A binder for this site on Protein dltD from Aeribacillus must handle mixed chemistry. Aromatic and aliphatic side chains sit beside an arginine and several acidic residues, on strands and loops that expose backbone hydrogen-bonding groups. Covering the greasy parts must not leave the polar ones buried without partners.

The target sequence: MDILLEERENQTIYFYCIASNDYRYDLAVIFSNQFFGKAMVMSLQTERFMLMCKEDIDKEEIWADKLGIHCTDTEQCKDFFRTILTNHHLAEQY

The starting nanobody: QVQLQESGGGLVQAGESLRLSCAASGGTSSLYLMGWFRQAPGKEREFVASINVRFGLTYAMDFVKGRFTISRDNSKNTLYLQMNSLKPEDTAVYYCAATERRSTSLADKAYDYWGQGTQVTVSS

Predicted starting complex, target first:
């Protein structure tokens, strides 16, 4: 098998534990120029991920099952996702 | 089969500190979560704190946040609960628990391996 394309970058992986009264969620978040303004959000519990932008946040059907987020916690998770995407946008400014 | 053994419990005065230990043995390399639960007389067993043993991510319930700290010594396969500023309402049997499952639940049923418990009594 030949390598037809190889690209490299250095990025910080952000690990989060967020929780409600009944559940905890262990997430890894990666930002990359290859994601075109989206964040890769991965559940360490389901081992599944999705690429998320701010427009995806209100569409819990896109991410809740993949990330294993219980329906009672989706509103709290939306607030969390808004926070991390806003903080990354601010950090991209020089 | 994972085996858990708690120690460090005892009788203390309110405001004092204790450190609980939980020695883990028997195939611990597959563990995902370890945690502490407690059960006061006449009450259901309740979650106190947990650590993701692969990534070091910790969580503690609000009623102990700032007072209790969960940690793990990987070289000794030992889980700790540092309990500071103890109150009489912290009196309970404390249980060490662990699981290989990647559960999101805080409930005790999410944990497969249990110690026998260690008594903590806080007098006023």
């Amino acid at each position: 098998m030949d390598i037809l394309l190889e690209e490299r970058e250095n990025q910080t992986i952000y690990f989060y534990c967020i929780a409600s009264n009944d559940y905890r969620y262990d997430l890894a978040v990666i930002f990359s120029n290859q994601f075109f303004g989206k964040a890769m959000v991965m559940s360490l519990q389901t081992e599944r991920f999705m690429l998320m932008c701010k427009e995806d946040i209100d569409k819990e059907e896109i991410w809740a099952d993949k990330l294993g987020i219980h329906c009672t916690d989706t509103e709290q998770c939306k607030d969390f996702f808004r926070t991390i995407l806003t903080n990354h946008h601010l950090a991209e400014q020089y | 089969q994972v085996q858990l053994q708690e120690s460090g419990g005892g009788l203390v005065q309110a405001g004092e500190s204790l450190r609980l230990s939980c020695a883990a043995s028997g195939g611990t390399s597959s563990l995902y979560l370890m945690g502490w639960f407690r059960q006061a007389p006449g009450k259901e067993r309740e979650f106190v704190a947990s650590i993701n043993v692969r990534f070091g991510l910790t969580y503690a319930m609000d009623f102990v946040k700032g007072r209790f700290t969960i940690s793990r010594d990987n070289s000794k396969n030992t889980l700790y609960l540092q309990m500071n500023s103890l109150k009489p309402e912290d009196t309970a049997v404390y249980y060490c628990a662990a699981t290989e499952r990647r559960s999101t639940s805080l409930a005790d049923k999410a944990y497969d391996y249990w110690g026998q418990g260690t008594q903590v009594t806080v007098s006023s």

Residues are numbered sequentially along each chain, not by an antibody scheme, and all mutations are in the nanobody. Every structure and binding outcome here is computed rather than measured. The starting design is the current lead until a variant beats it.

## Variant 1

Thr104 in CDR3 rests against target Tyr23, Tyr25 and Gln45 and pairs backbone to backbone with Arg24. How does p.Thr104Tyr affect binding?

Negatively, by prediction. No reliable pose emerges, perhaps because the ring is too bulky for this niche.

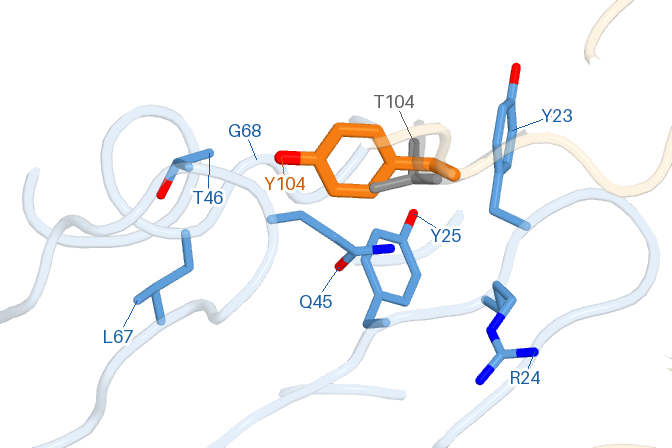
Close-up of p.Thr104Tyr near target Tyr23, Tyr25 and Gln45, with the old side chain gray, the new orange and the target blue. The close-ups each come from a single predicted structure, whose polar contacts are dashed; some don't hold up in repeat predictions, and the text doesn't count them.

## Variant 2

Leu106 in CDR3 lies along target Asp22, Tyr23 and Arg24, with a backbone hydrogen bond to Asp22. Does p.Leu106Phe outperform the current lead?

No, it is predicted to underperform. Its placement is uncertain; a rigid ring may fit this turn poorly.

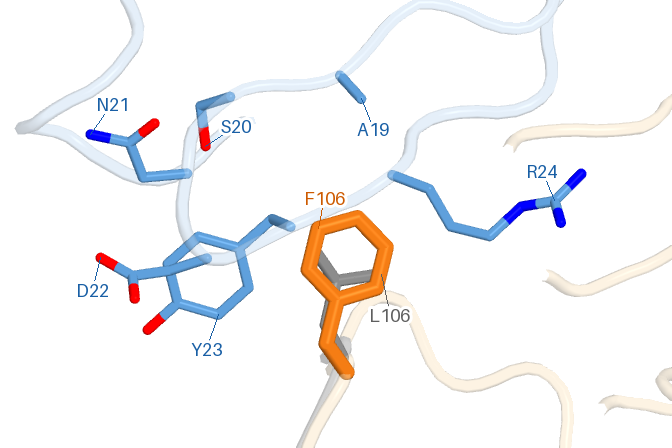
p.Leu106Phe beside target Asp22, Tyr23 and Arg24.

## Variant 3

Tyr32 in CDR1 hydrogen-bonds to target Asp26 and touches Gln45. Leu57 in CDR2 contacts target Phe15, Cys17 and Asp26, and its backbone bonds to Arg24. Does p.Tyr32Phe/p.Leu57Ile compromise binding?

No, modelled binding is intact, though no better. Phe32 loses the hydrogen bond and Ile57 loses Cys17, while the binder's Ser50 gains a backbone bond to target Arg24. The Tyr32 hydroxyl appears dispensable.

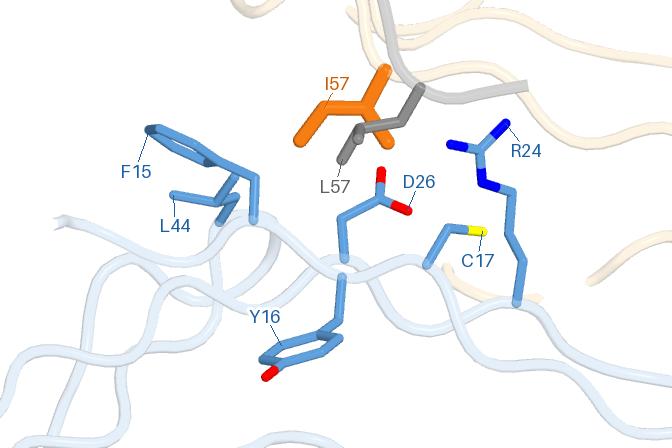
p.Leu57Ile near target Phe15, Cys17 and Asp26.

## Variant 4

Is p.Leu57Val, shortening the same leucine, affinity-enhancing, affinity-reducing or neutral?

Neutral, as computed, so the current lead stays. Val57 keeps only target Cys17, suggesting that leucine's longer reach adds little.

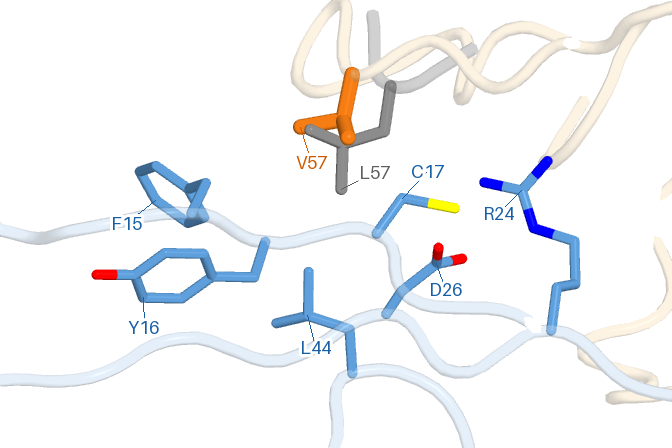
p.Leu57Val near target Phe15 and Cys17.

## Variant 5

Tyr59 in CDR2 covers target Ala19. Arg102 in CDR3 forms a salt bridge with target Glu47, bonds to the Leu44 backbone and touches Gln45. If the current lead acquires p.Tyr59Phe/p.Arg102Lys/p.Leu106Val, also shortening the leucine on the target's Asp22 turn, which way does binding move?

Probably nowhere; the prediction stays flat. Phe59 adds target Arg24, Lys102 keeps the salt bridge but loses the Leu44 bond, and Val106 preserves leucine's contacts. Conserving chemical character seems sufficient.

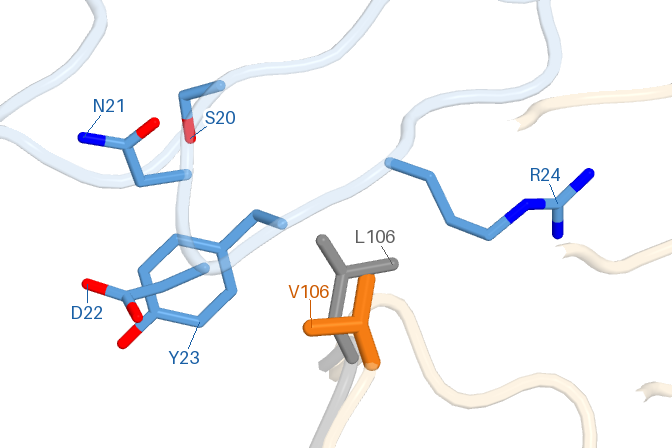
p.Leu106Val beside target Asp22, Tyr23 and Arg24.

## Variant 6

Asn52 in CDR2 hydrogen-bonds to target Asp26. What is the impact of p.Asn52Tyr?

Strongly negative, according to the prediction. The complex has no dependable pose, plausibly because a ring cannot fit where the small amide sat.

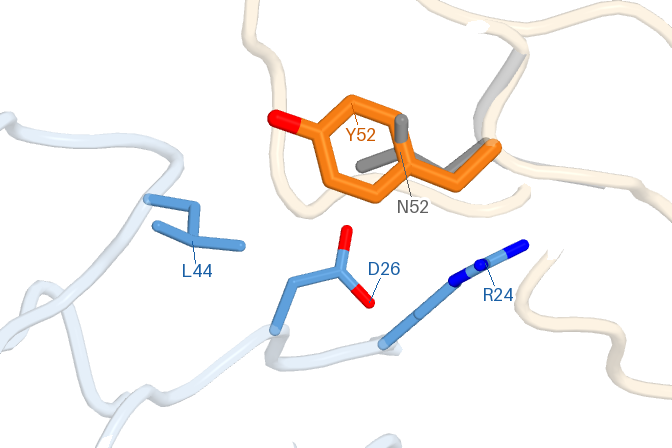
p.Asn52Tyr near target Arg24, Asp26 and Leu44.

## Variant 7

Tyr32 bonds to target Asp26; in CDR2, Phe55 contacts target Phe15 and Leu44, and Thr58 grazes Cys17. Does p.Tyr32Phe/p.Phe55Ser/p.Thr58Trp beat the current lead?

Yes, it is predicted to bind better and takes its place. Phe32 now reaches target Leu44 as well as Gln45, Ser55 and Trp58 make only glancing contact, and Ser50 adds a backbone bond to target Arg24. Phe32 may take over Leu44 from the departed ring, but no single mutation can be credited.

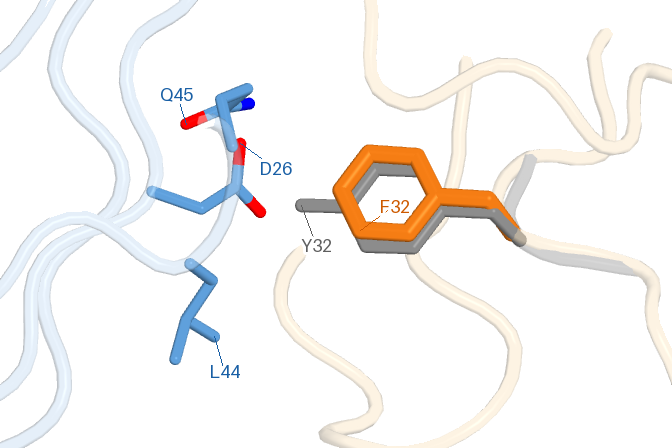
p.Tyr32Phe near target Asp26, Leu44 and Gln45.

## Variant 8

Phe32 and Arg102 both meet target Leu44 and Gln45, and Arg102 pairs with Glu47. Does p.Phe32Leu/p.Arg102Thr harm binding?

Yes, predicted binding is severely compromised, with no trustworthy pose. Losing the salt bridge is a likely cause, though losing the ring may contribute.

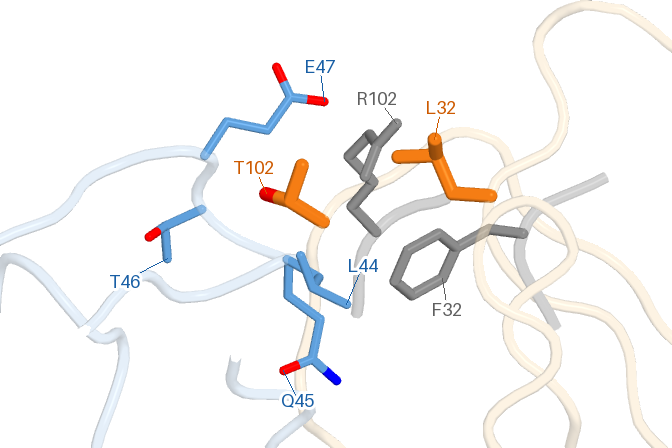
p.Phe32Leu/p.Arg102Thr near target Leu44, Gln45 and Glu47.

## Variant 9

Leu106 still covers target Asp22, Tyr23 and Arg24. Should p.Leu106Ala be classed as enhancing, reducing or neutral?

Sharply affinity-reducing, as modelled, and the pose becomes uncertain. With valine tolerated and phenylalanine disfavored, the position seems to need a medium, branched side chain.

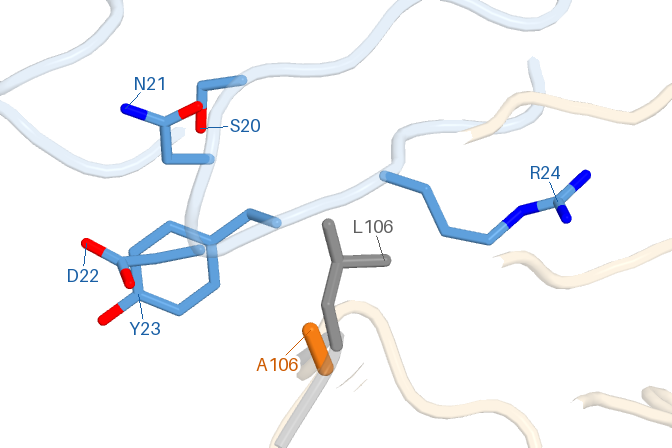
p.Leu106Ala beside target Asp22, Tyr23 and Arg24.

## Variant 10

Leu33 in CDR1 leans on target Arg24. Which way would p.Leu33Met move binding?

Upward, by prediction, making this the current lead. Met33 keeps that contact, the binder's Ser105 meets target Tyr23, and its Leu57 trades target Tyr16 and Cys17 for Asp26. Flexible methionine may settle better against the arginine.

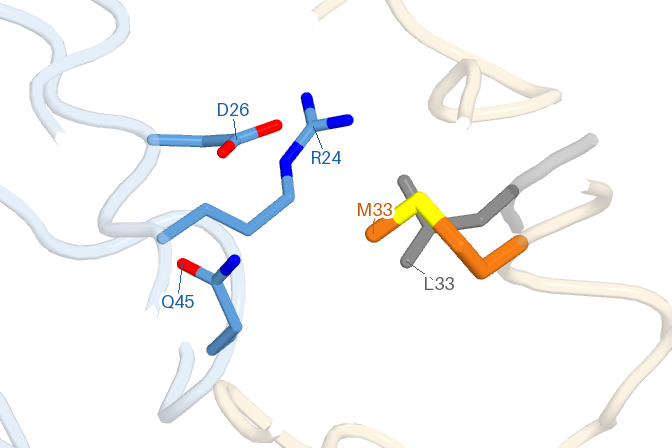
p.Leu33Met near target Arg24, Asp26 and Gln45.

## Variant 11

Ser50 in CDR2 hydrogen-bonds to target Arg24, and Tyr59 covers Ala19. How does p.Ser50Thr/p.Tyr59Ile affect binding?

Negatively, the model suggests. Thr50 keeps the backbone bond but replaces the other with simple packing, while Ile59 touches target Cys17, Ala19 and Arg24. Broader contact may not repay the lost bond or ring.

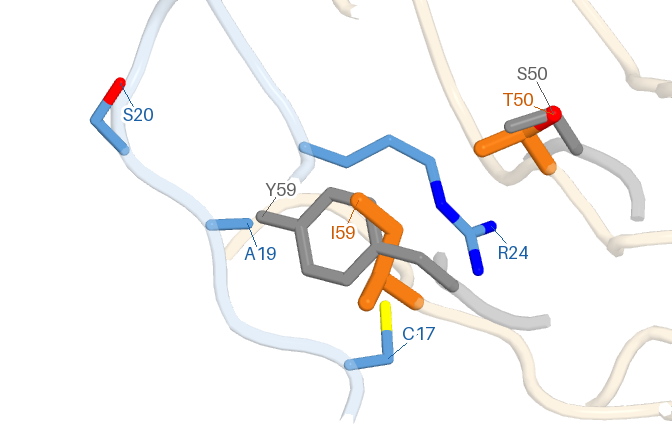
p.Ser50Thr/p.Tyr59Ile near target Cys17, Ala19 and Arg24.

## Variant 12

Glu100 in CDR3 has no stable contact with the target. Does p.Glu100Thr outperform the current lead?

No, it is predicted to do far worse. Thr100 also stays clear, yet Phe32 loses target Leu44 and Arg102 loses target Gln45. Glu100 may hold the binding loops in shape.

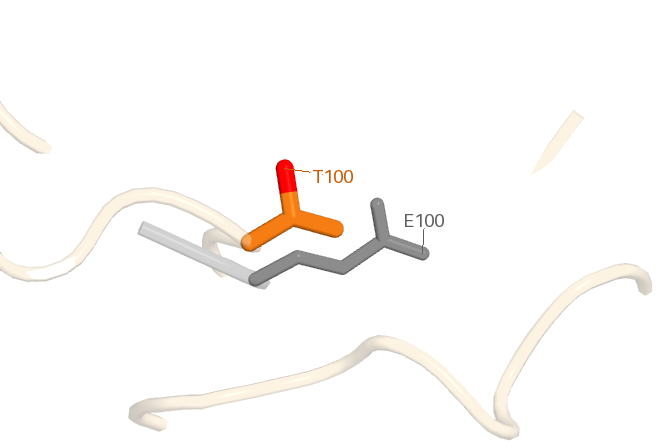
p.Glu100Thr, with no target residue close enough to draw.

## Variant 13

Ile51 in CDR2 only brushes target Arg24. Is binding compromised by p.Ile51Ser?

Yes, computed binding weakens. Ser51 makes the same faint contact, so the interface offers no explanation; isoleucine may support the nanobody's own fold.

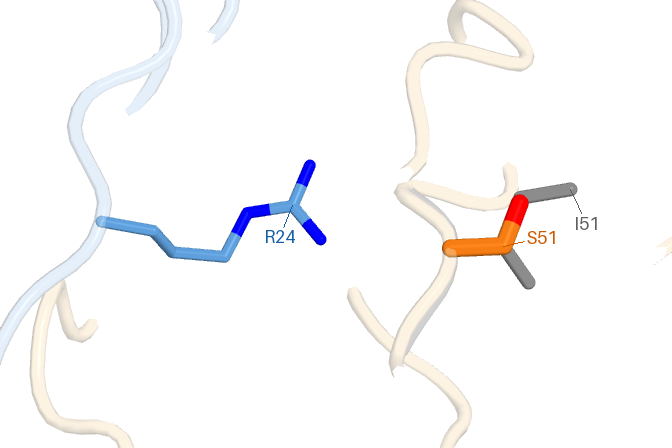
p.Ile51Ser near target Arg24.

## Variant 14

Arg102 contacts target Gln45 and pairs with Glu47. Is p.Arg102Tyr enhancing, reducing or neutral?

It is expected to reduce affinity greatly, and no convincing pose remains. Tyrosine cannot form the salt bridge that lysine preserved, which points to a need for positive charge.

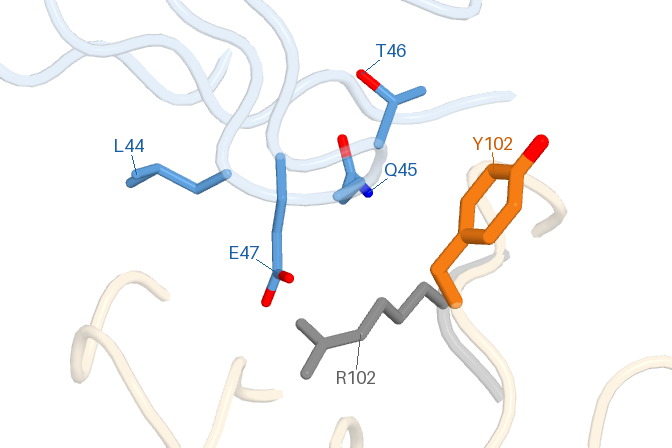
p.Arg102Tyr near target Gln45 and Glu47.

## Variant 15

Arg54 in CDR2 skims target Glu47. If the current lead acquires p.Arg54Leu, where does binding go?

Upward, as modelled, and the mutation is kept. Leu54 has no lasting target contact. Asn52 now packs against target Asp26 without a hydrogen bond, and Leu57 shifts from target Asp26 to Tyr16 and Cys17. These changes do not clearly explain the gain.

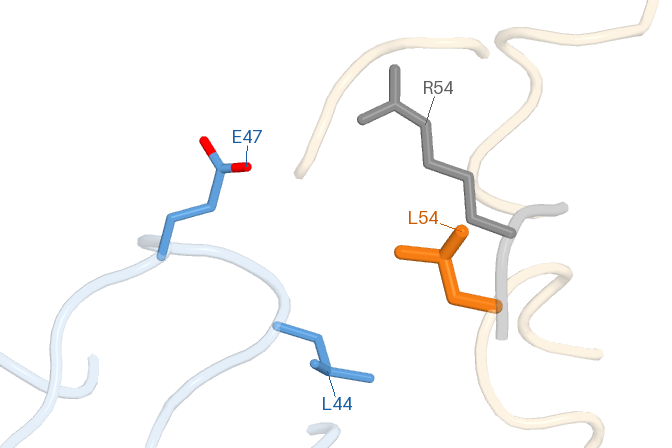
p.Arg54Leu near target Leu44 and Glu47.

## Variant 16

Ser50 bonds to target Arg24 through both backbone and side chain. What is the impact of p.Ser50Tyr?

Strongly negative, by prediction. Tyr50 touches target Cys17 and Arg24 and bonds to Asp26, but both serine bonds vanish, as does the binder's Leu57 backbone bond to Arg24. The ring probably disrupts the network around that arginine.

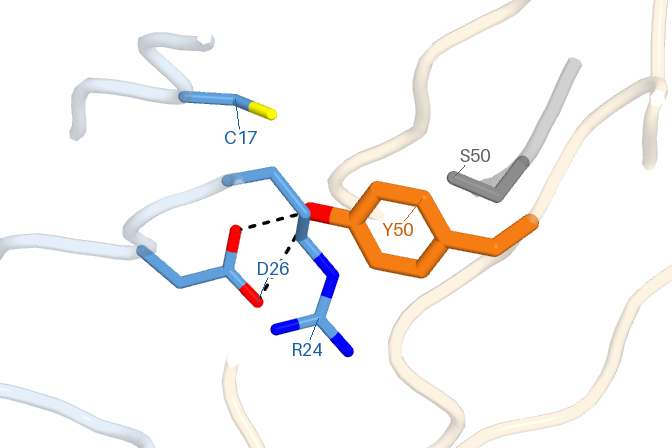
p.Ser50Tyr near target Cys17, Arg24 and Asp26.

## Variant 17

Arg102 engages target Leu44, Gln45 and Glu47. Thr104 sits among target Tyr23, Tyr25 and Gln45, and now also bonds to His70. Does p.Arg102Lys/p.Thr104Asp surpass the current lead?

No, its predicted binding is weaker. Lys102 keeps the salt bridge but loses the Leu44 bond, and Asp104 retains threonine's contacts. Since lysine was tolerated earlier, burying a charge between tyrosines is the likelier cost, though this is not isolated.

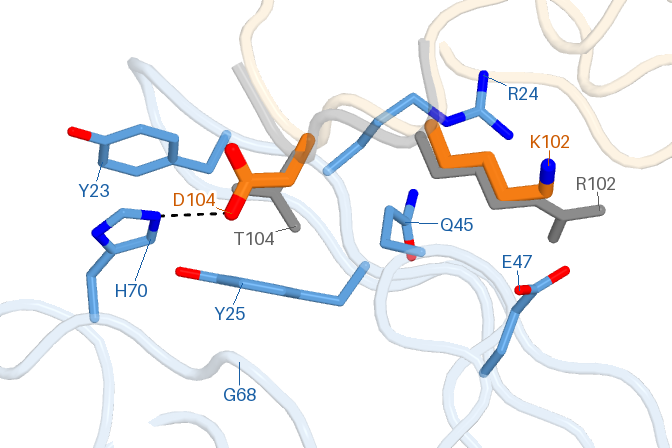
p.Arg102Lys/p.Thr104Asp near target Tyr23, Tyr25, Glu47 and His70.

## Variant 18

Leu57 contacts target Phe15, Tyr16 and Cys17, while Thr104 occupies the niche by target Tyr23, Tyr25 and His70. Does p.Leu57Val/p.Thr104Ile compromise binding?

It does not; it is predicted to strengthen it, and both mutations are kept. Val57 loses Tyr16, and Ile104 loses the His70 bond but keeps its packing; both retain their backbone bonds to target Arg24. Valine alone was neutral in an earlier background, which hints that a greasier side chain at 104 supplies the gain.

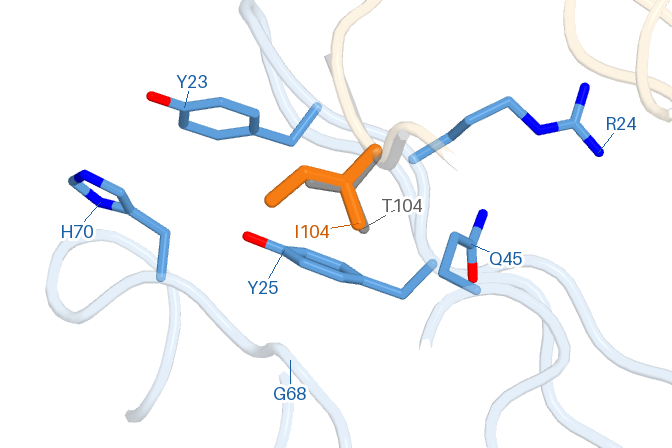
p.Thr104Ile near target Tyr23, Tyr25, Gln45 and His70.

## What the target wants

The best design overall is p.Tyr32Phe/p.Leu33Met/p.Arg54Leu/p.Phe55Ser/p.Leu57Val/p.Thr58Trp/p.Thr104Ile, predicted to bind far better than the start, with a confidently modelled interface.

Its sequence: QVQLQESGGGLVQAGESLRLSCAASGGTSSLFMMGWFRQAPGKEREFVASINVLSGVWYAMDFVKGRFTISRDNSKNTLYLQMNSLKPEDTAVYYCAATERRSISLADKAYDYWGQGTQVTVSS

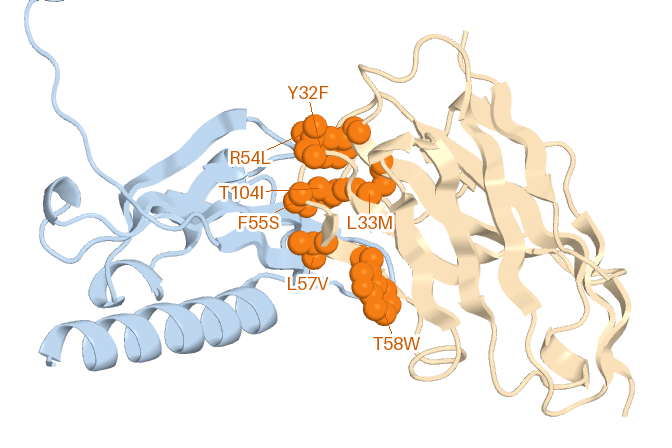
The final complex, with the target pale blue, the binder pale orange and side chains that differ from the start as orange spheres.

The predictions favor a binder built around target Arg24, with a small hydrogen-bonding serine at binder position 50, methionine at 33, and backbone bonds from 57 and 104. They favor a positive charge at 102 for target Glu47, and medium, branched, nonpolar side chains at 104, against target Tyr23 and Tyr25, and at 106, along the Asp22 turn. Rings suit 32, by target Leu44 and Gln45, and 59, over Ala19, while 57 accepts leucine, isoleucine or valine.

They disfavor rings at binder positions 50, 52, 102, 104 and 106, alanine at 106, and probably an acid at 104. They also favor keeping the binder's Ile51 and Glu100, which appear to matter despite having little or no contact with the target.